# Fitting a minibinder to the strand and helix of a Nudix hydrolase domain

The surface covered by this 64-residue minibinder has two main parts: a stretch of β-strand with accessible backbone, and a neighboring helix bearing nonpolar side chains. Both belong to the target, a Nudix hydrolase domain-containing protein.

Target sequence: MPTEPLRCAGALIVDDDGRIFIQRRSPDRRLFPNTWDIVGGHLEAGEGLEDALRREVEEETGWTVSVVLGTVGEYTYTGDDGIERVETDFLVRVDGDLGRPRLEPGKHTEWRWITESEASVLDEHRDLNNGLIRRIADDGFAALHLLGL

Starting binder: PSPEEFKREFEKLLEDVKKTKKEKGLSEELFQRIIKFVKLQYKYVPYDIFIEAAKLIKKKLKSK

The binder's second helix lies across target strand residues Gly70 to Glu74 and reaches Ala143, Leu146 and Leu147 on the target's last helix. The binder's third helix adds contacts with target Val68 and Leu147.

All structures and binding outcomes here are computed predictions, not measurements. Each design modifies the template, meaning the best sequence so far, beginning with the starting binder.

## 1. Phe37→Ile

Compared with the template, Phe37→Ile produces much looser predicted binding. On the binder's second helix, Phe37 rests against target Ala143, Leu146 and Leu147. With isoleucine, the binder cannot be placed reliably. The shorter, branched side chain probably cannot cover this patch as the ring does.

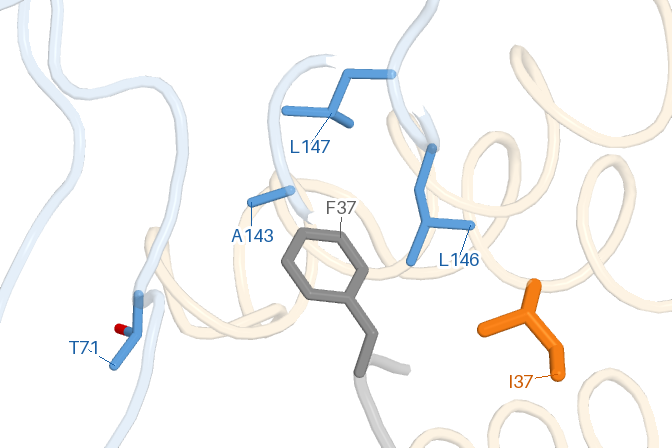
Phe37→Ile overlaid on the template's pose, with the old side chain gray, the new one orange, and target Thr71, Ala143, Leu146 and Leu147 blue. Throughout, dashed lines are the polar contacts of just the one model drawn; the description keeps to bonds found in a majority of the models.

## 2. Leu40→Arg

When Leu40→Arg is introduced, modelled binding is greatly weakened. Leu40, also on the binder's second helix, lies over target Thr71, Val72 and Gly73. The variant has no convincing bound position, perhaps because a long, charged side chain fits poorly against the strand.

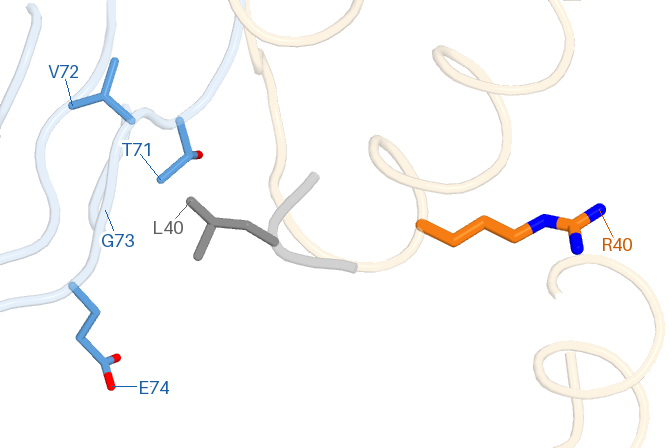
Leu40→Arg overlaid on the template's pose, beside target Thr71 to Glu74.

## 3. Leu56→Arg

The Leu56→Arg variant's predicted grip is tighter than before. On the binder's third helix, leucine touches target Leu147, whereas arginine reaches Leu149 too. Binder Ile34 also gains contact with target Leu146. Arginine's long stem may supply packing while its charged tip stays in water. This design becomes the template.

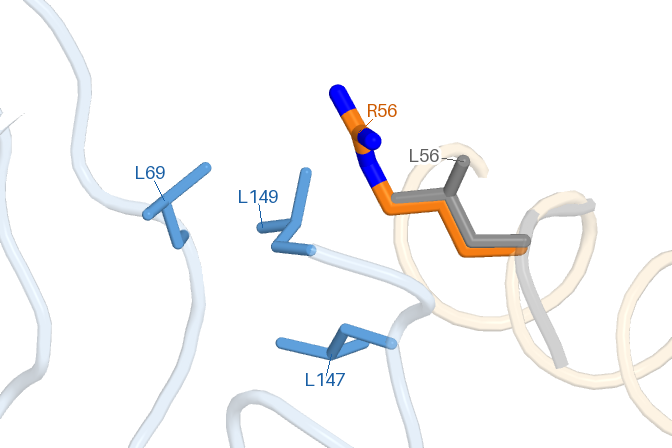
Leu56→Arg with target Leu69, Leu147 and Leu149.

## 4. Leu40→Thr

Leu40→Thr sharply weakens predicted affinity. Leucine's fit over target Thr71 to Gly73 gives way to an uncertain placement of the binder. Threonine is shorter, more polar and less suited to helices, and any of these could contribute.

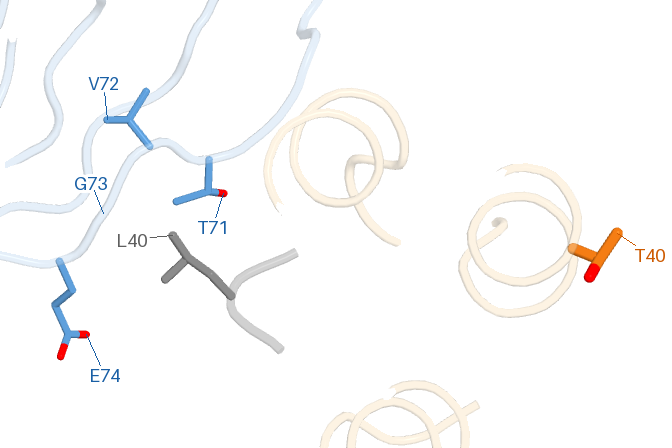
Leu40→Thr superimposed on the template, with target Thr71 to Glu74.

## 5. Ile57→Gln

In computed binding, Ile57→Gln is a large step backward. Ile57, on the binder's third helix, only grazes target Leu146 and Leu147, yet the variant yields no dependable complex. Such light contacts hardly explain the loss, so isoleucine may also support the binder's own fold.

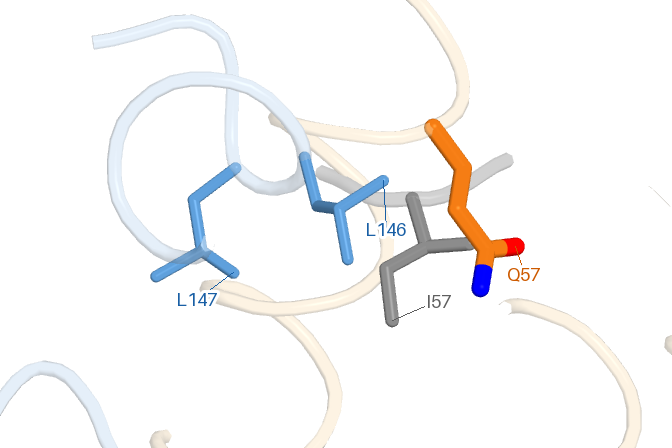
Ile57→Gln superimposed on the template, with target Leu146 and Leu147.

## 6. Phe31→Tyr

Phe31→Tyr produces predicted binding about equal to the template's. Neither ring makes a lasting target contact from this position on the binder's second helix, which probably explains why an added hydroxyl matters little. The template keeps phenylalanine.

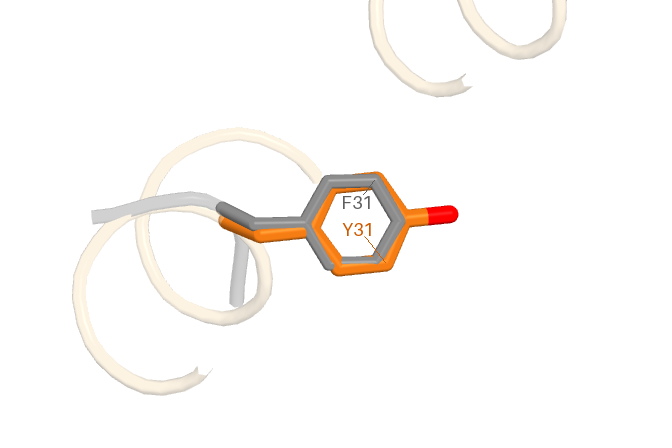
Phe31→Tyr, with no target residue near enough to draw.

## 7. Gln41→His

With Gln41→His, expected binding is severely weakened. From the binder's second helix, Gln41 touches target Gly70 and Thr71 and hydrogen bonds to the Thr71 backbone. Histidine leaves the binder's position unresolved. Its rigid ring may be unable to match the reach and angle of the flexible amide.

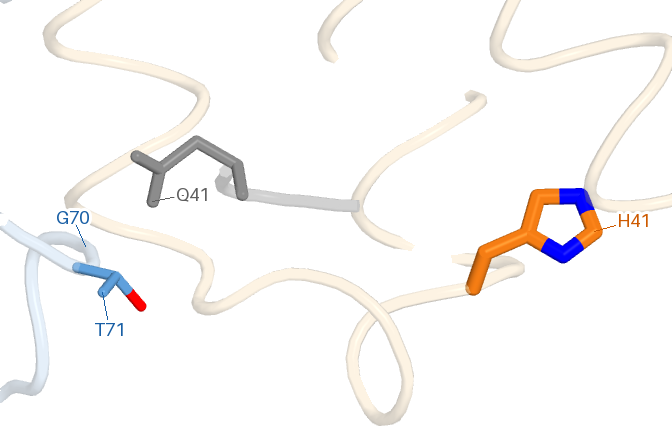
Gln41→His overlaid on the template's pose, beside target Gly70 and Thr71.

## 8. Leu40→Gln

The Leu40→Gln variant's modelled grip is far looser. No trustworthy arrangement replaces leucine's contacts with target Thr71 to Gly73. Glutamine is uncharged and comfortable in helices, suggesting that leucine's nonpolar shape is what counts here.

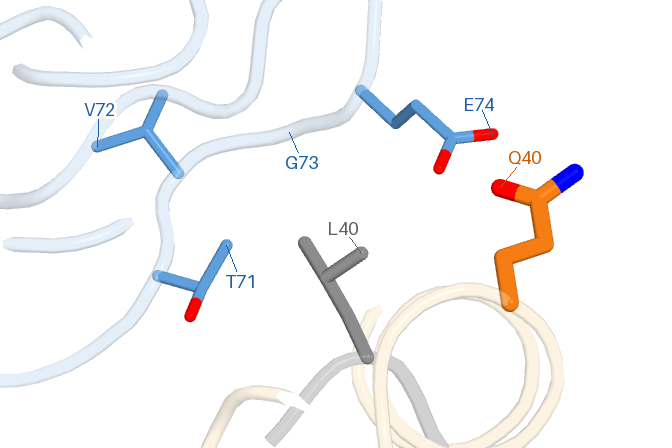
Leu40→Gln superimposed on the template, with target Thr71 to Glu74.

## 9. Val45→Leu

Val45→Leu improves predicted affinity. In the loop after the binder's second helix, valine touches target Gly70, while the longer leucine also reaches Phe90, plausibly filling spare nonpolar space. Binder Tyr44 gains contact with target Phe90 and a hydrogen bond to Thr88. Binder Lys60 now meets target Leu146, although binder Gln41 loses target Gly70. Leu45 joins Arg56 in the template.

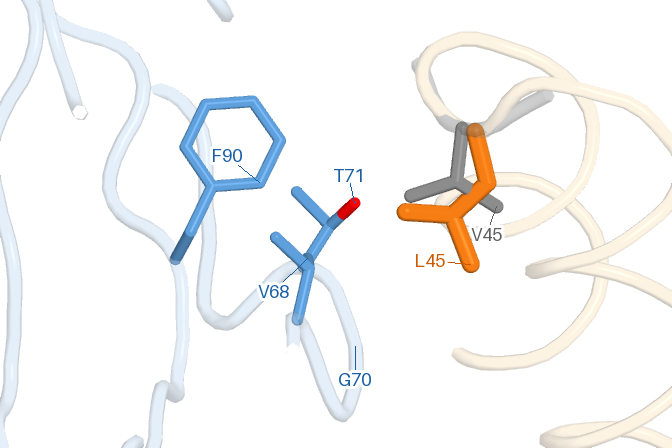
Val45→Leu with target Val68, Gly70, Thr71 and Phe90.

## 10. Ile34→Trp, Lys43→Arg and Arg56→Thr

In predicted binding, combining Ile34→Trp, Lys43→Arg and Arg56→Thr is a major setback. On the binder's second helix, Trp34 adds target Leu147 to the existing Leu146 contact, but Arg43 loses lysine's salt bridge to target Glu74. Binder Thr56 merely brushes target Leu69 and Leu147, where arginine lay against Leu147 and Leu149.

Other contacts rearrange, and binder Tyr44 loses its hydrogen bond to target Thr88. No single change can be assigned the blame.

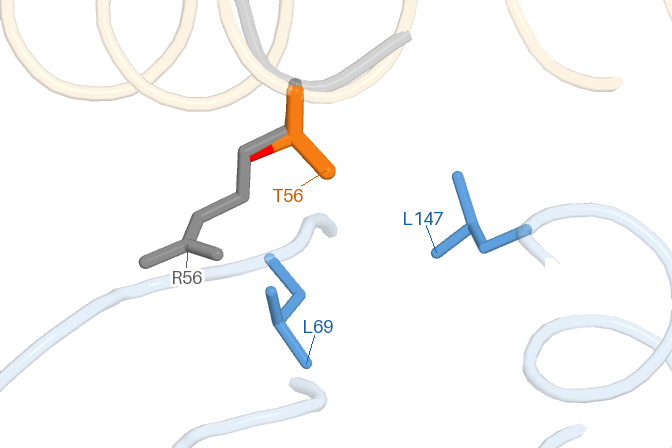
Arg56→Thr with target Leu69 and Leu147, the old binder overlaid on the new pose.

## 11. Leu40→Lys

Relative to the template, Leu40→Lys produces much looser computed binding. Leucine covers target Thr71 to Gly73, whereas the lysine variant has no clear docking position. As with arginine, threonine and glutamine, the likely problem is trading a snug hydrocarbon for a polar group.

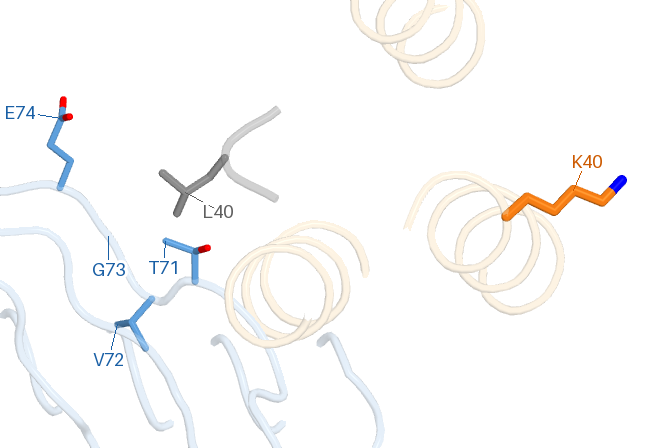
Leu40→Lys superimposed on the template, with target Thr71 to Glu74.

## 12. Phe37→Asn

When Phe37→Asn is introduced, predicted binding is weakened. Asparagine keeps contact with target Leu146 and hydrogen bonds to the Thr71 backbone, but gives up Ala143 and Leu147. Binder Tyr44 gains a hydrogen bond to target Arg7, and binder Ile57 settles against target Leu146. These additions apparently cannot repay the loss of the ring's packing.

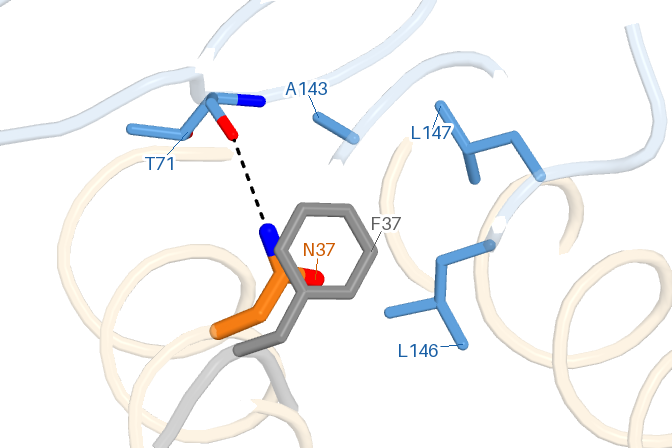
Phe37→Asn with target Thr71, Ala143, Leu146 and Leu147.

## 13. Leu45→Met, Ala53→Leu and Ile57→Thr

With Leu45→Met, Ala53→Leu and Ile57→Thr, the expected grip is far looser. Binder Met45 keeps target Gly70 and Phe90 and adds Val68. On the binder's third helix, Leu53 firms up alanine's faint contact with target Leu147, while Thr57 loses that residue and only skims Leu146.

Binder Tyr44 and Ile49 also part from target Phe90 and Val68, respectively. A polar residue at binder position 57 is a reasonable suspect given design 5, but its effect is not isolated.

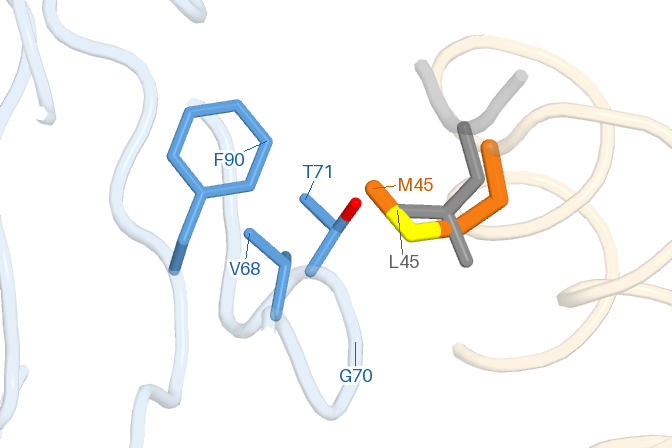
Leu45→Met with target Val68, Gly70, Thr71 and Phe90.

## 14. Ile57→Arg

Ile57→Arg greatly weakens modelled affinity. In this template, isoleucine sits against target Leu147, and with arginine no reliable complex emerges. This again suggests a need for nonpolar packing, whether against the target or within the binder.

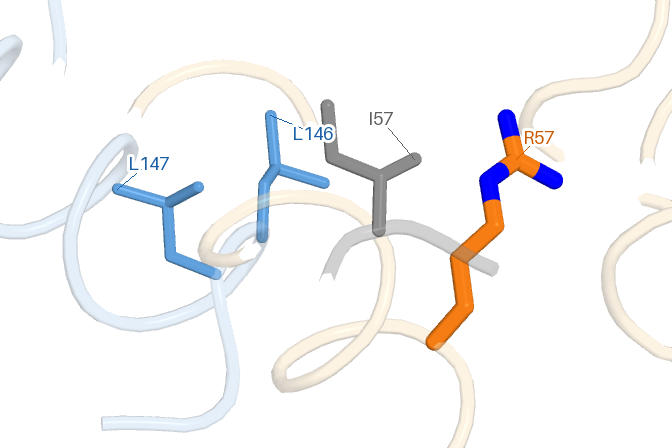
Ile57→Arg overlaid on the template's pose, beside target Leu146 and Leu147.

## 15. Tyr44→Gln

For predicted binding, Tyr44→Gln is a step backward. At the end of the binder's second helix, tyrosine contacts target Leu49, Thr71, Glu74, Thr88 and Phe90, hydrogen bonding to Glu74 and Thr88. Glutamine retains only the Thr71 contact and the Glu74 bond, and contacts elsewhere shuffle. The ring's broad surface seems to matter beyond that bond.

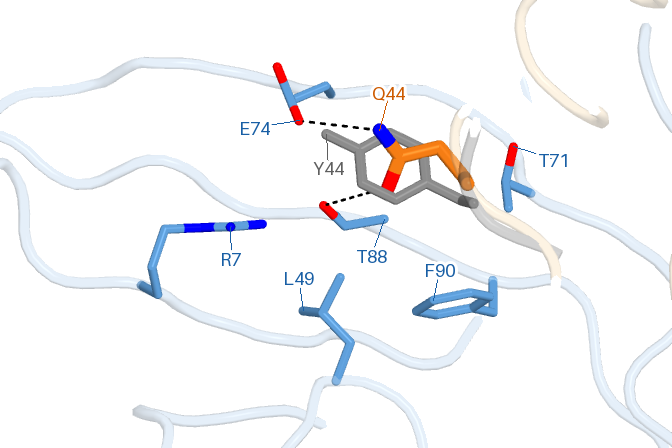
Tyr44→Gln with target Arg7, Leu49, Thr71, Glu74, Thr88 and Phe90.

## 16. Phe37→Trp, Lys43→His and Tyr44→His

Together, Phe37→Trp, Lys43→His and Tyr44→His produce far looser predicted binding. Binder Trp37 keeps phenylalanine's partners and adds target Gly70 and Thr71. However, binder His43 lacks the salt bridge to target Glu74, and His44 retains only Thr71 among tyrosine's target partners. The binder shifts and sheds further contacts, so the individual effects cannot be separated.

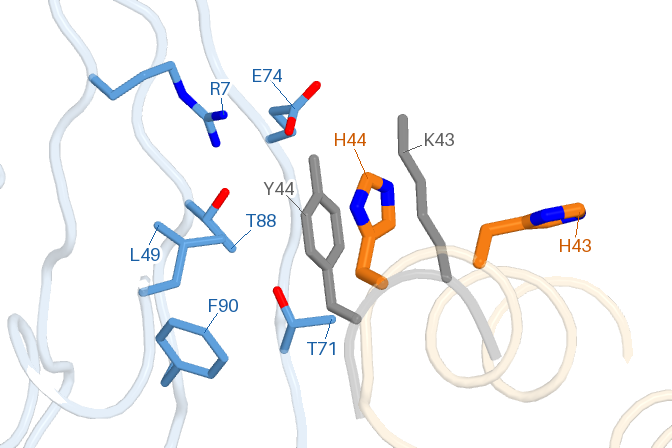
Tyr44→His and Lys43→His with target Arg7, Leu49, Thr71, Glu74, Thr88 and Phe90.

## 17. Ile49→Gln, Arg56→Lys and Lys64→Tyr

When Ile49→Gln, Arg56→Lys and Lys64→Tyr are introduced, computed binding is improved. On the binder's third helix, Gln49 preserves isoleucine's contact with target Val68 and adds a hydrogen bond to Glu50. Binder Lys56 touches target Leu147 and Leu149, as arginine does. At the binder's tail, Tyr64 grazes target Leu146, where lysine has no lasting contact.

Binder Gln41 regains target Gly70, while binder Tyr44 loses its bond to target Thr88. The new hydrogen bond may help, but the gain belongs to the combination, and all three changes are kept.

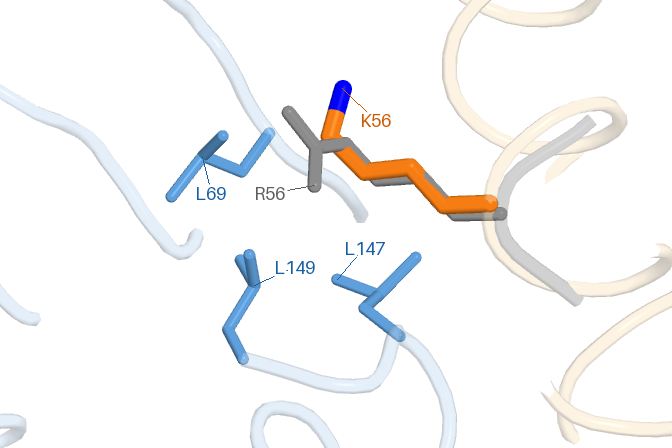
Arg56→Lys with target Leu69, Leu147 and Leu149.

## What this target wants from a binder

Design 17 ranks highest, with far better predicted binding than the start. It carries Val45→Leu, Ile49→Gln, Leu56→Lys and Lys64→Tyr.

Final binder: PSPEEFKREFEKLLEDVKKTKKEKGLSEELFQRIIKFVKLQYKYLPYDQFIEAAKKIKKKLKSY

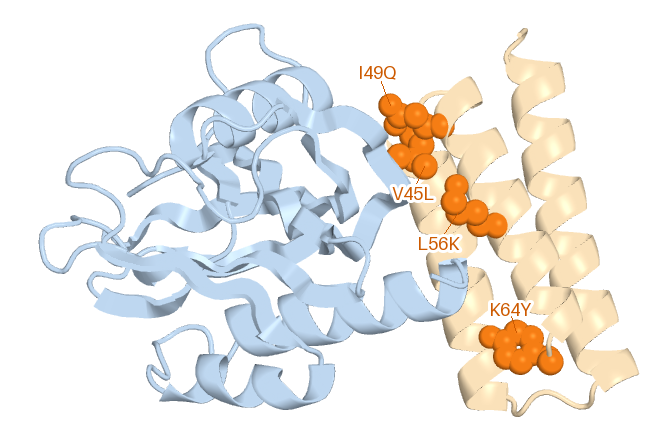
The final complex, with the target pale blue, the binder pale orange, and side chains that differ from the start as orange spheres.

The predictions favor an interface carried by the binder's second helix. Phe37 lays an aromatic ring on the target's last helix, and Leu40 sets a nonpolar side chain against the strand. Gln41 offers an amide to the target Thr71 backbone, while Tyr44 combines broad packing with a hydrogen bond to target Glu74. Binder Lys43 pairs with that same glutamate, though its contribution is never isolated.

Around this core, they favor leucine at binder position 45 to reach target Phe90, isoleucine at 57, and a long, positively charged side chain at 56. Glutamine at 49 and tyrosine at 64 are supported only in combination. The changes to avoid are polar or charged residues at binder positions 40 and 57, histidine at 41, and removal of the rings at 37 or 44.